Mutations in a nanobody designed against a CBS domain-containing protein

The target was a CBS domain-containing protein from Oxalobacteraceae.

Target sequence: MDKPISTLMSPDVTTVRADDTIEAVGATLRSSGLTFVPVVDAPGDTVLGIISAEDIVRFEGAKRDPASVRAWEICSYKPVEVTADASACDVARLMVERQVHHVVVMDEDSLVGVVSSLDYVKEFIK

Starting nanobody, numbered sequentially along the chain: QVQLVESGGGLVQAGGSLRLSCAASGSISRIFMMGWYRQAPGKERELVAAITSSGKTMYADSVKGRFTISRDNAKNTVYLQMNSLKPEDTAVYYCNFLVEVPESFASEAVEYWGKGTPVTVSS

In silico complex, binder last:
């Protein structure tokens, strides 16, 4: 598959703020049906990290108060970033090599999309 | 080759202060974030404070108002001023630098860790 990753990505990116509580992050994931969400310092800023639904499940198992813990405390810092014109095949290979299920897509310094393993599955069944 | 060297740890009585320093040896650029972690015996390592390349600081609730993170970009050095120390602050403190490594179509981070500096707060 030799098309740009921008053709597979989810371009309407929902984000959360570094200072958002885990309660709010969990609500965002549930209401949006998302499996992960980028964490930003402020709108228009670079991506600080990501939080996945799996991270929330792990957090709940630790029995910490979700209203008192912030996104920055549990996020995975500096996610794998790829350029919007990167080959979808190259990005898939990278995701396998790094054993990551999500990457963020950047156009210069702007967050323009996200890609998950599910996006590749969706492309496969078209 | 980059090495992180912590200093400033030691034994202090409750209510006292310590200032930790962590300097990178060698040449590094594209630092995304610097942080201080701590690990008490039998506990997981936890992030205590972080400072981003833009200067944004973040603190764990247990240290807010008592600890201050700062940096000297010219020296690639991060500091942790620890005031009003409590026995609960006893841990090994580690500094961490996250450095961006751009490659072709991707950008990833490399972590550098210090060896740790013990802090003991006696009552």
């Amino acid at each position: 598959m030799d098309k740009p990753i921008s053709t597979l990505m989810s371009p309407d990116v929902t984000t959360v703020r570094a200072d958002d509580t885990i309660e709010a992050v969990g609500a965002t994931l549930r209401s949006s049906g998302l499996t992960f969400v980028p964490v930003v310092d402020a709108p228009g800023d670079t991506v600080l990290g990501i939080i996945s639904a799996e991270d929330i499940v792990r957090f709940e198992g630790a029995k910490r108060d979700p209203a008192s813990v912030r996104a920055w405390e549990i996020c995975s810092y500096k996610p794998v970033e790829v350029t919007a014109d990167a080959s979808a095949c190259d990005v898939a290979r990278l995701m396998v090599e790094r054993q990551v299920h999500h990457v963020v897509v950047m156009d210069e310094d702007s967050l323009v999309g996200v890609v998950s393993s599910l996006d590749y599955v969706k492309e496969f069944i078209k | 080759q980059v090495q992180l060297v912590e200093s400033g740890g030691g034994l202090v009585q409750a209510g006292g202060s310590l200032r930790l320093s962590c300097a990178a040896s060698g040449s590094i650029s594209r630092i995304f974030m610097m942080g201080w972690y701590r690990q008490a015996p039998g506990k997981e390592r936890e992030l205590v404070a972080a400072i981003t390349s833009s200067g944004k600081t973040m603190y764990a609730d247990s240290v807010k108002g008592r600890f201050t993170i700062s940096r000297d970009n010219a020296k690639n050095t991060v500091y942790l001023q620890m005031n009003s120390l409590k026995p609960e602050d006893t841990a090994v403190y580690y500094c961490n630098f996250l450095v961006e490594v751009p490659e072709s179509f991707a950008s990833e981070a490399v972590e550098y860790w210090g060896k740790g500096t013990p802090v003991t707060v006696s009552s």

All structures and effects on binding described here were computed, and none was measured experimentally.

The first variant changed Ala106 to Ser in CDR3, and predicted affinity was essentially unchanged. Both side chains only grazed the target's Glu81, Val82 and Leu94, so the added hydroxyl apparently had little to engage. Nanobody Leu98 gained a contact with target Lys78, but the starting design remained the current lead.

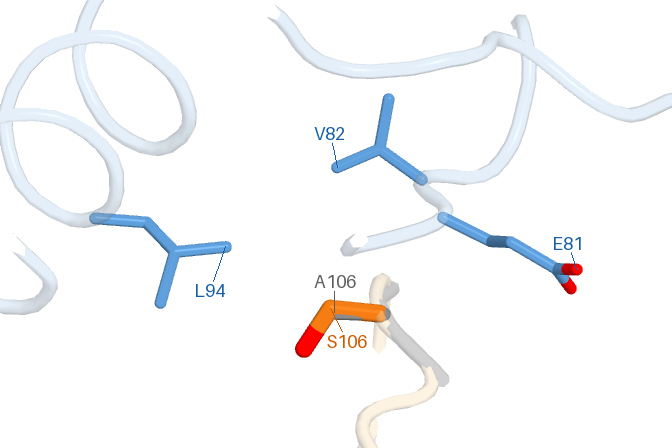
Ala106 to Ser beside target Glu81, Val82 and Leu94, with the old side chain gray, the new one orange and target residues blue. Here and below, any dashes link polar atoms that lie close in one sampled model; the text goes by what most predictions agree on, which may be fewer bonds.

Mutating Met58 to Leu in CDR2 left the modelled interface about as good as before. Methionine had rested against target Leu48 and Trp72, whereas the shorter, branched leucine reached only Trp72. The contact with Leu48 thus seemed to add little on its own. The mutation was not kept.

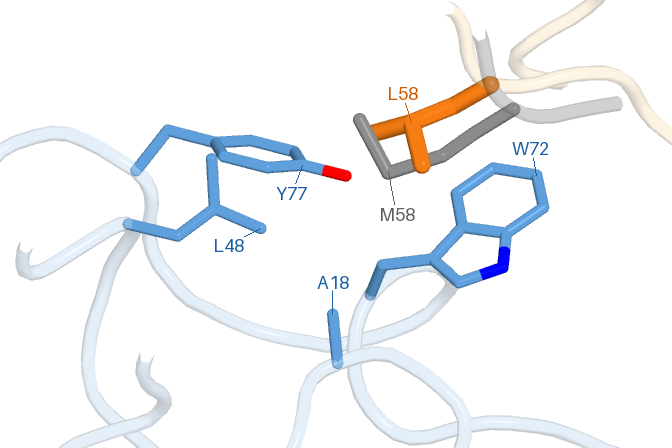
Met58 to Leu, with target Ala18, Leu48, Trp72 and Tyr77.

Glu108 to Gln, in CDR3, made no appreciable difference in silico and was set aside. Glutamate had formed a salt bridge with target Arg98 and lain against both that residue and Val80. Glutamine lost Val80 but stayed against Arg98 and hydrogen-bonded to it, suggesting that a negative charge was dispensable here.

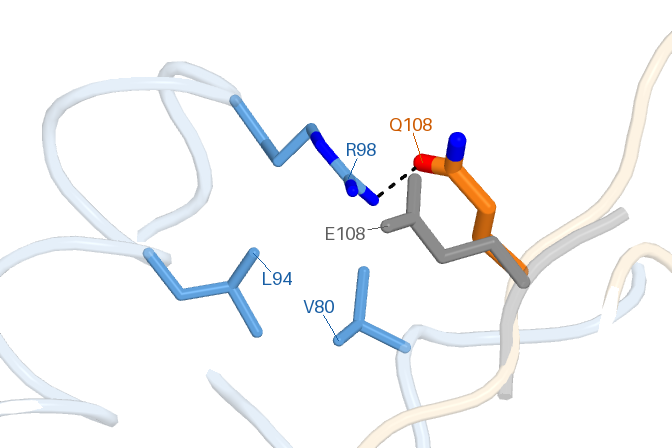
Glu108 to Gln, with target Val80, Leu94 and Arg98.

A variant combining Met58 to Phe with Phe105 to Trp in CDR3 was predicted to strengthen binding. Phe58 retained target Leu48 and Trp72 and also reached Ala18. Trp105 occupied the same largely nonpolar patch as its predecessor, formed by target Val82, Ala86, Asp90, Val91 and Leu94, and preserved the main-chain hydrogen bond with Thr83. Nanobody Ser107 also acquired a hydrogen bond to target Lys78. Larger rings may have covered these surfaces more fully, although this comparison could not divide the credit. Both mutations entered the current lead.

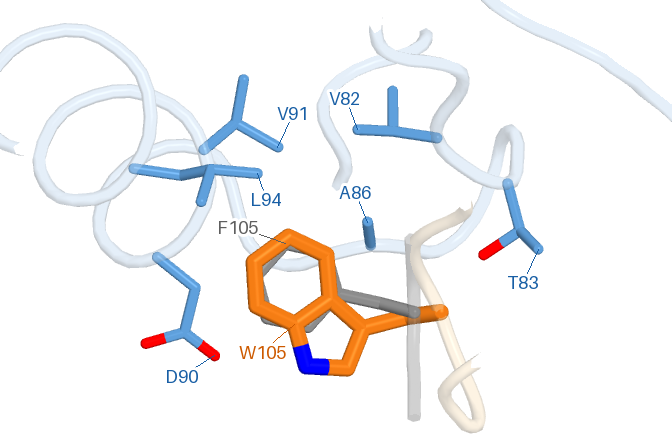
Phe105 to Trp, with target Val82, Thr83, Ala86, Asp90, Val91 and Leu94.

With Phe58 changed to Asn, predicted affinity was lower, and phenylalanine was retained. Asparagine still touched target Trp72 but no longer met Ala18 or Leu48. A small polar amide was probably a poor substitute for a ring that spanned this hydrophobic surface.

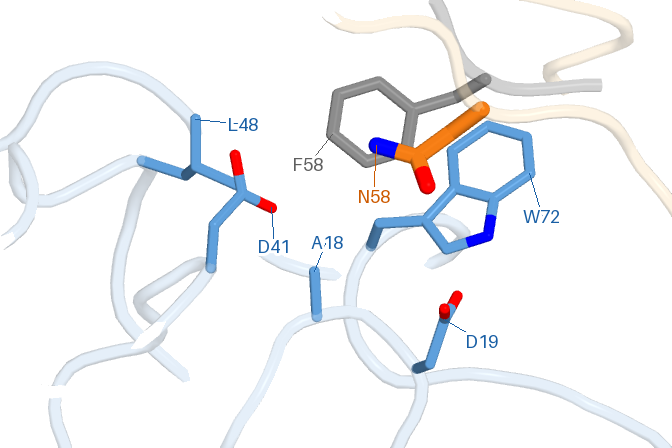
Phe58 to Asn, with target Ala18, Asp19, Asp41, Leu48 and Trp72.

Phe58 to Ser, paired with Ser104 to Thr in CDR3, underperformed the current lead in silico. Ser58 held only target Trp72, while position 104 merely brushed Thr83 before and after. Elsewhere, the nanobody's framework residue Leu47 came against target Glu73, and its Glu100 lost a salt bridge with target Lys78. Removal of the ring was the likelier cause, given the asparagine result, but it was not isolated. Neither mutation was adopted.

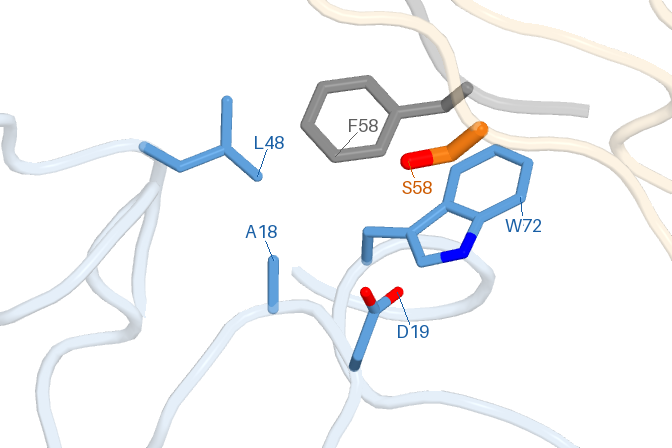
Phe58 to Ser, with target Ala18, Asp19, Leu48 and Trp72.

Introducing Met33 to Trp in CDR1 together with Ser107 to Leu in CDR3 had little effect on predicted binding. Trp33 added target Leu48 to the existing contact with Tyr77. Leu107 gave up the side-chain hydrogen bond to target Lys78, but lay against Glu81 and maintained the backbone hydrogen bond to it. The new packing may have offset the lost polar contact, and the current lead stood.

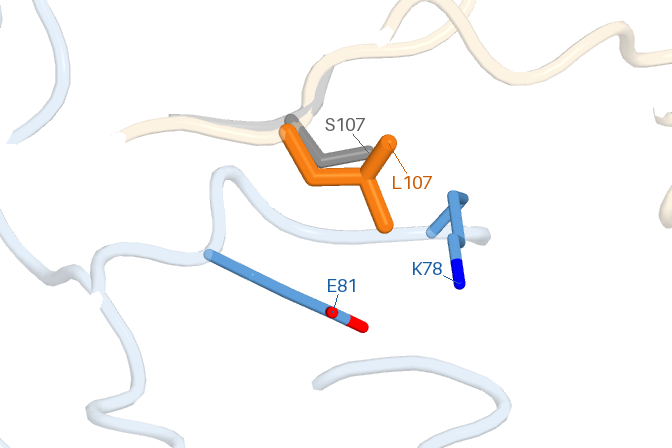
Ser107 to Leu, with target Lys78 and Glu81.

When Lys56 in CDR2 was mutated to Arg, the modelled interface improved. Lysine had leaned on target Asp41 and formed a salt bridge with it. Arginine did the same and also paired with Asp19. Its longer reach and broad guanidinium group plausibly let it serve both carboxylates at once. This variant became the current lead.

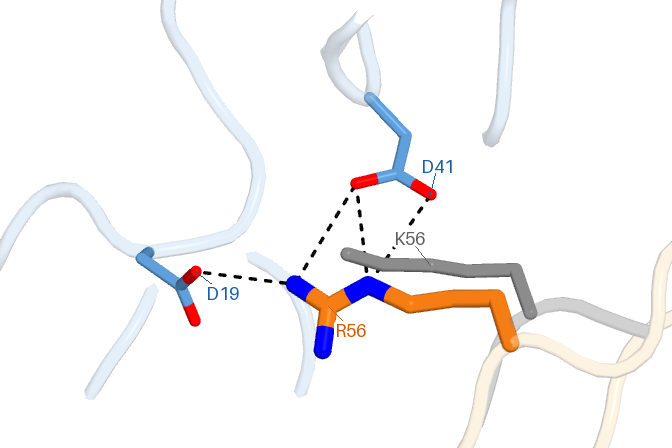
Lys56 to Arg, with target Asp19 and Asp41.

Ser104 to Asp performed on a par with the current lead in silico and was not carried forward. Like serine, aspartate made only glancing contact with target Thr83, consistent with a peripheral position. Nanobody Leu47 lost its contact with target Tyr77 at no evident cost.

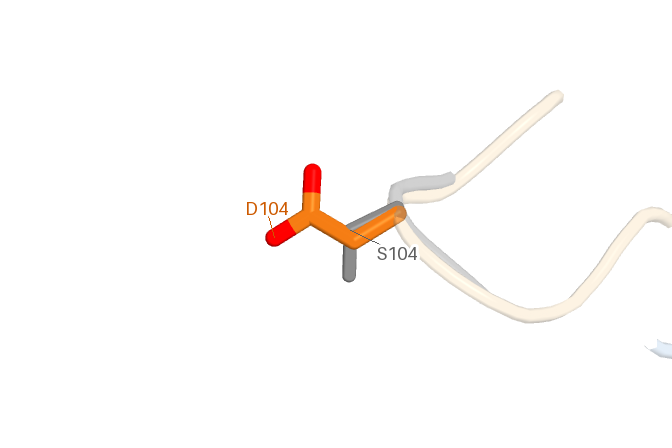
Ser104 to Asp, with no target residue near enough to be drawn.

Replacing Phe58 with Asp was predicted to weaken binding severely, and the mutation was discarded. Target Ala18 and Leu48 were lost and only Trp72 remained, just as with asparagine, so the contacts alone did not explain the larger penalty. A carboxylate may have been costly to place on a hydrophobic surface with acidic target residues nearby.

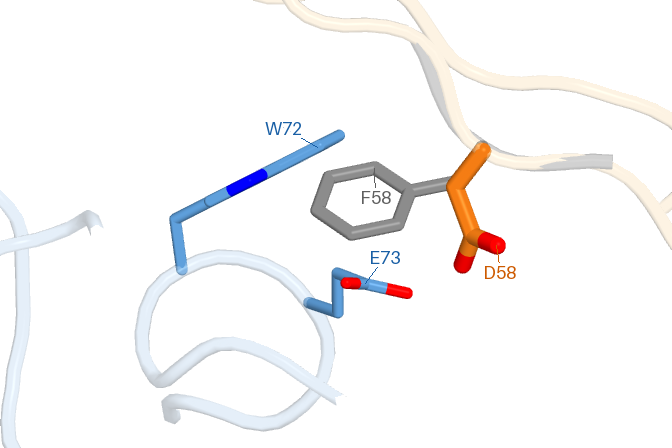
Phe58 to Asp, with target Trp72 and Glu73 and the old binder superimposed on the new pose.

Phe58 to Leu lowered predicted affinity and was not kept. Although hydrophobic, leucine likewise contacted target Trp72 without reaching Ala18 or Leu48, so the site appeared to reward the breadth of an aromatic ring. Because leucine had earlier matched methionine, the result also suggested that Phe58 had contributed to the gain seen when it arrived with Trp105.

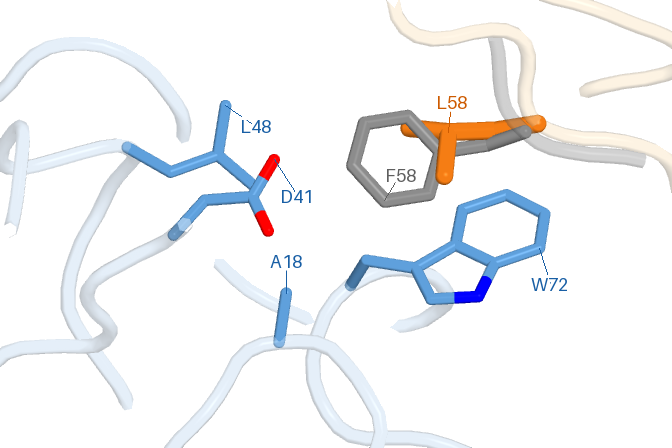
Phe58 to Leu, with target Ala18, Asp41, Leu48 and Trp72.

On mutation of Phe32 to Ile in CDR1, the modelled interface deteriorated sharply. The phenyl ring had lain against target Leu48 and Lys78, whereas isoleucine made no consistent contact with the target. The shorter, beta-branched side chain presumably could not reach the leucine or the aliphatic stem of the lysine. Phe32 stayed in place.

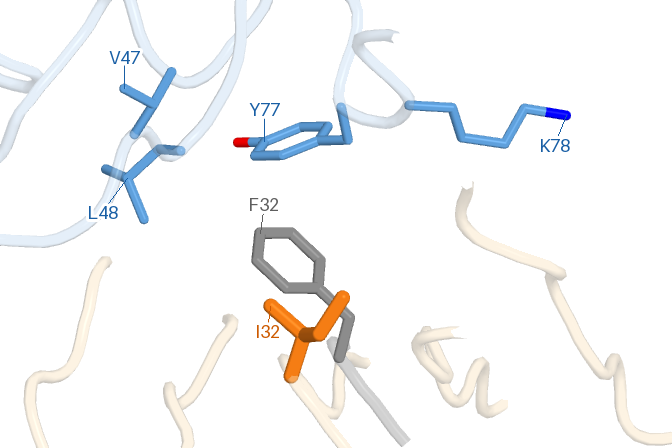
Phe32 to Ile, with target Val47, Leu48, Tyr77 and Lys78.

The variant carrying Glu108 to Tyr outperformed the current lead in silico. In that lead, glutamate had engaged only target Arg98, through packing and a salt bridge. Tyrosine sacrificed the salt bridge but remained against Arg98 and extended onto Val80 and Leu94. Together with the neutral glutamine result, this implied that covering nonpolar surface mattered more here than pairing charges. Tyr108 was carried forward.

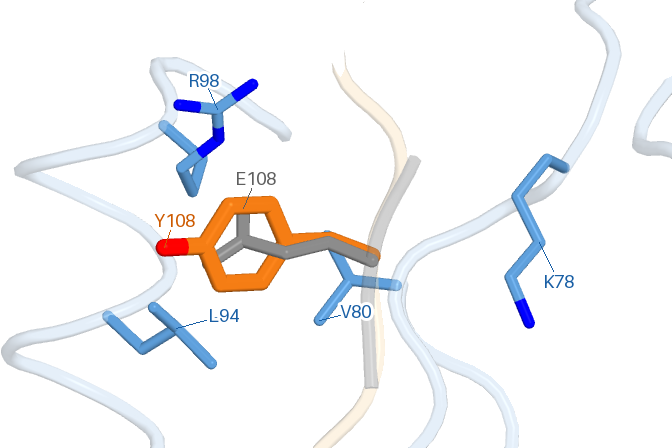
Glu108 to Tyr, with target Lys78, Val80, Leu94 and Arg98.

Predicted affinity held steady when Pro102 to Arg and Glu103 to Arg were introduced together in CDR3. Neither original residue had a persistent target contact. Arg102 found none either, while Arg103 formed a salt bridge with target Glu97. Ion pairs at an interface's edge compete with water, which might explain the lack of benefit. The current lead was unchanged.

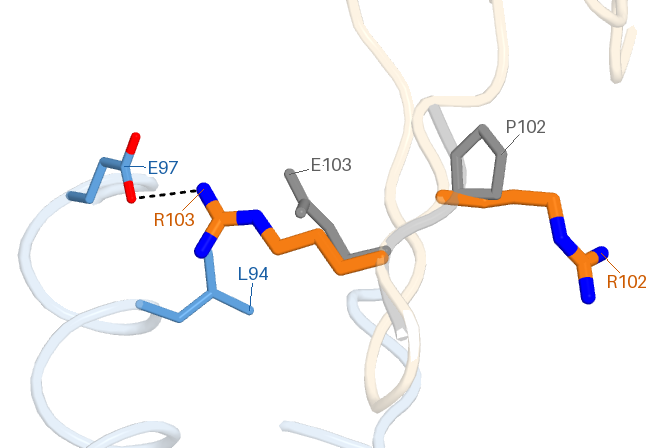
Pro102 to Arg and Glu103 to Arg, with target Leu94 and Glu97.

Combining Phe58 to Leu with Tyr108 to Lys gave much lower predicted affinity, and both were rejected. Leu58 again touched only target Trp72, and Lys108 lost the tyrosine's hold on Val80, Leu94 and Arg98 entirely. Nanobody Ser107 lost its hydrogen bond to target Lys78, nanobody Leu98 came against that lysine, and nanobody Glu100 sat near the like-charged target Glu81. Leu58 alone had been less damaging in an earlier lead, so Lys108 probably added to the penalty, perhaps through lost packing and repulsion from Arg98.

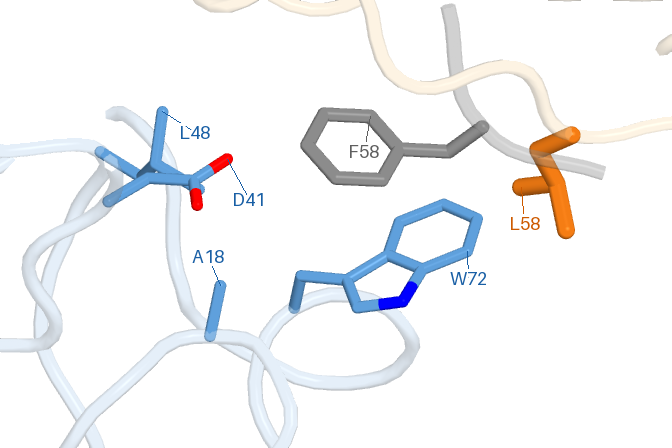
Phe58 to Leu, with target Ala18, Asp41, Leu48 and Trp72.

Phe32 to Trp was roughly neutral for predicted binding and was not adopted. The indole preserved the contacts with target Leu48 and Lys78 and added Tyr77. Set beside the isoleucine result, this suggested that the position needed the reach of an aromatic ring but gained little from a larger one.

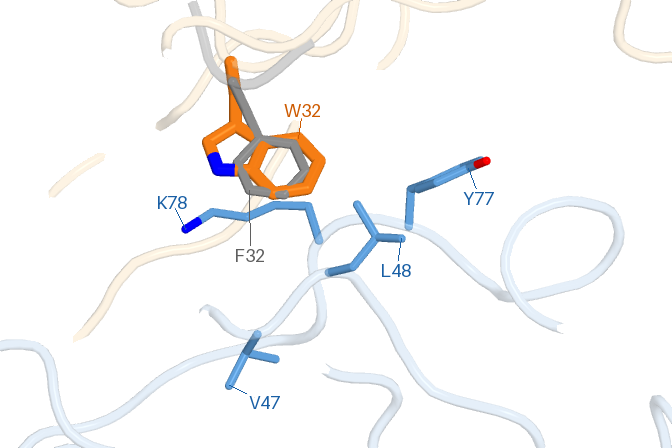
Phe32 to Trp, with target Val47, Leu48, Tyr77 and Lys78.

With Met34 to Thr in CDR1 and Pro102 to Arg, the modelled interface neither improved nor deteriorated appreciably. Neither position engaged the target consistently before or after mutation, which probably accounted for the tolerance. The current lead was retained.

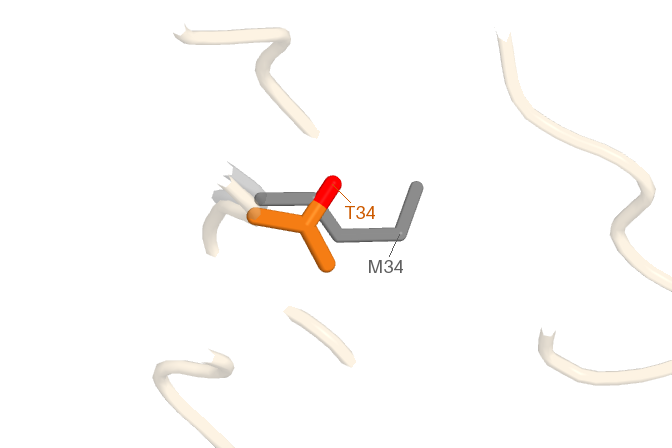
Met34 to Thr, with no target residue within drawing range.

Ser107 to Gly was predicted to weaken binding and was dropped. Glycine maintained the backbone hydrogen bond with target Glu81 but had no hydroxyl to offer Lys78. The earlier Leu107 variant had lost that same interaction without a net penalty, though it brought new packing and a second mutation. Glycine supplied nothing in return and may also have loosened the loop.

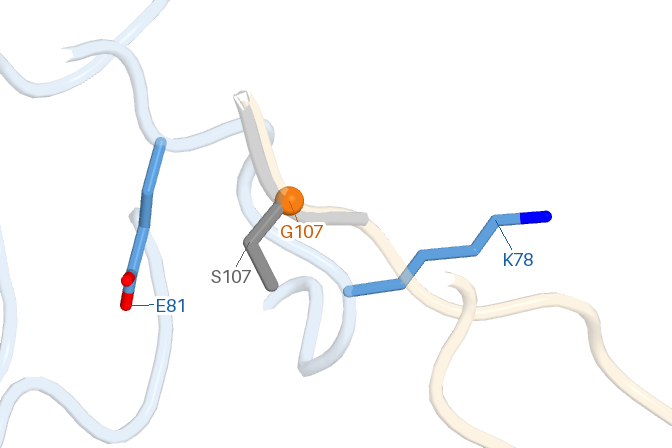
Ser107 to Gly, with target Lys78 and Glu81.

The best design overall carried Lys56 to Arg, Met58 to Phe, Phe105 to Trp and Glu108 to Tyr. It far outperformed the starting nanobody in silico, and its interface was modelled with confidence.

Final sequence: QVQLVESGGGLVQAGGSLRLSCAASGSISRIFMMGWYRQAPGKERELVAAITSSGRTFYADSVKGRFTISRDNAKNTVYLQMNSLKPEDTAVYYCNFLVEVPESWASYAVEYWGKGTPVTVSS

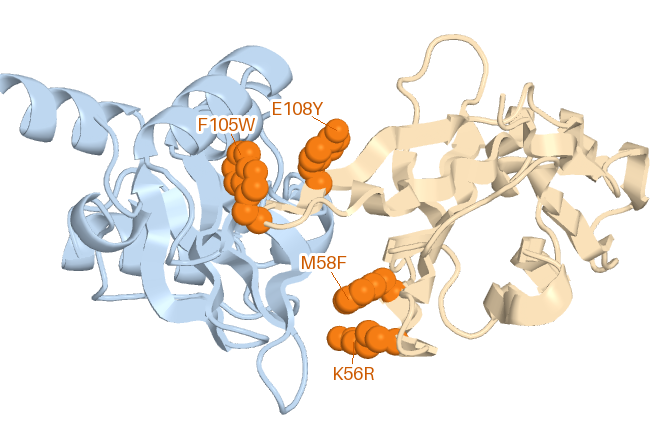
The final complex, with the target pale blue, the nanobody pale orange and side chains differing from the start as orange spheres.

Overall, the predictions favored aromatic side chains on this target's nonpolar patches: Phe or Trp at nanobody position 32 against Leu48 and Lys78, Phe at 58 across Ala18, Leu48 and Trp72, and Tyr at 108 over Val80, Leu94 and Arg98. Position 105 held an aromatic ring throughout on the patch around target Val82, Val91 and Leu94, although the advantage of Trp over Phe was never isolated. Arg was preferred to Lys at 56, where it bridged target Asp19 and Asp41.

Supporting these, the backbone at nanobody positions 105 and 107 hydrogen-bonded to target Thr83 and Glu81. Nanobody Met33, Leu47 and Leu98 surrounded target Tyr77, while its Glu100, Ser107 and Ala109 engaged target Lys78. The mutations tried at nanobody positions 34, 102, 103, 104 and 106 brought no evident gain. The predictions disfavored Ile at 32, smaller or polar residues at 58 (above all Asp), Gly at 107 and, probably, Lys at 108.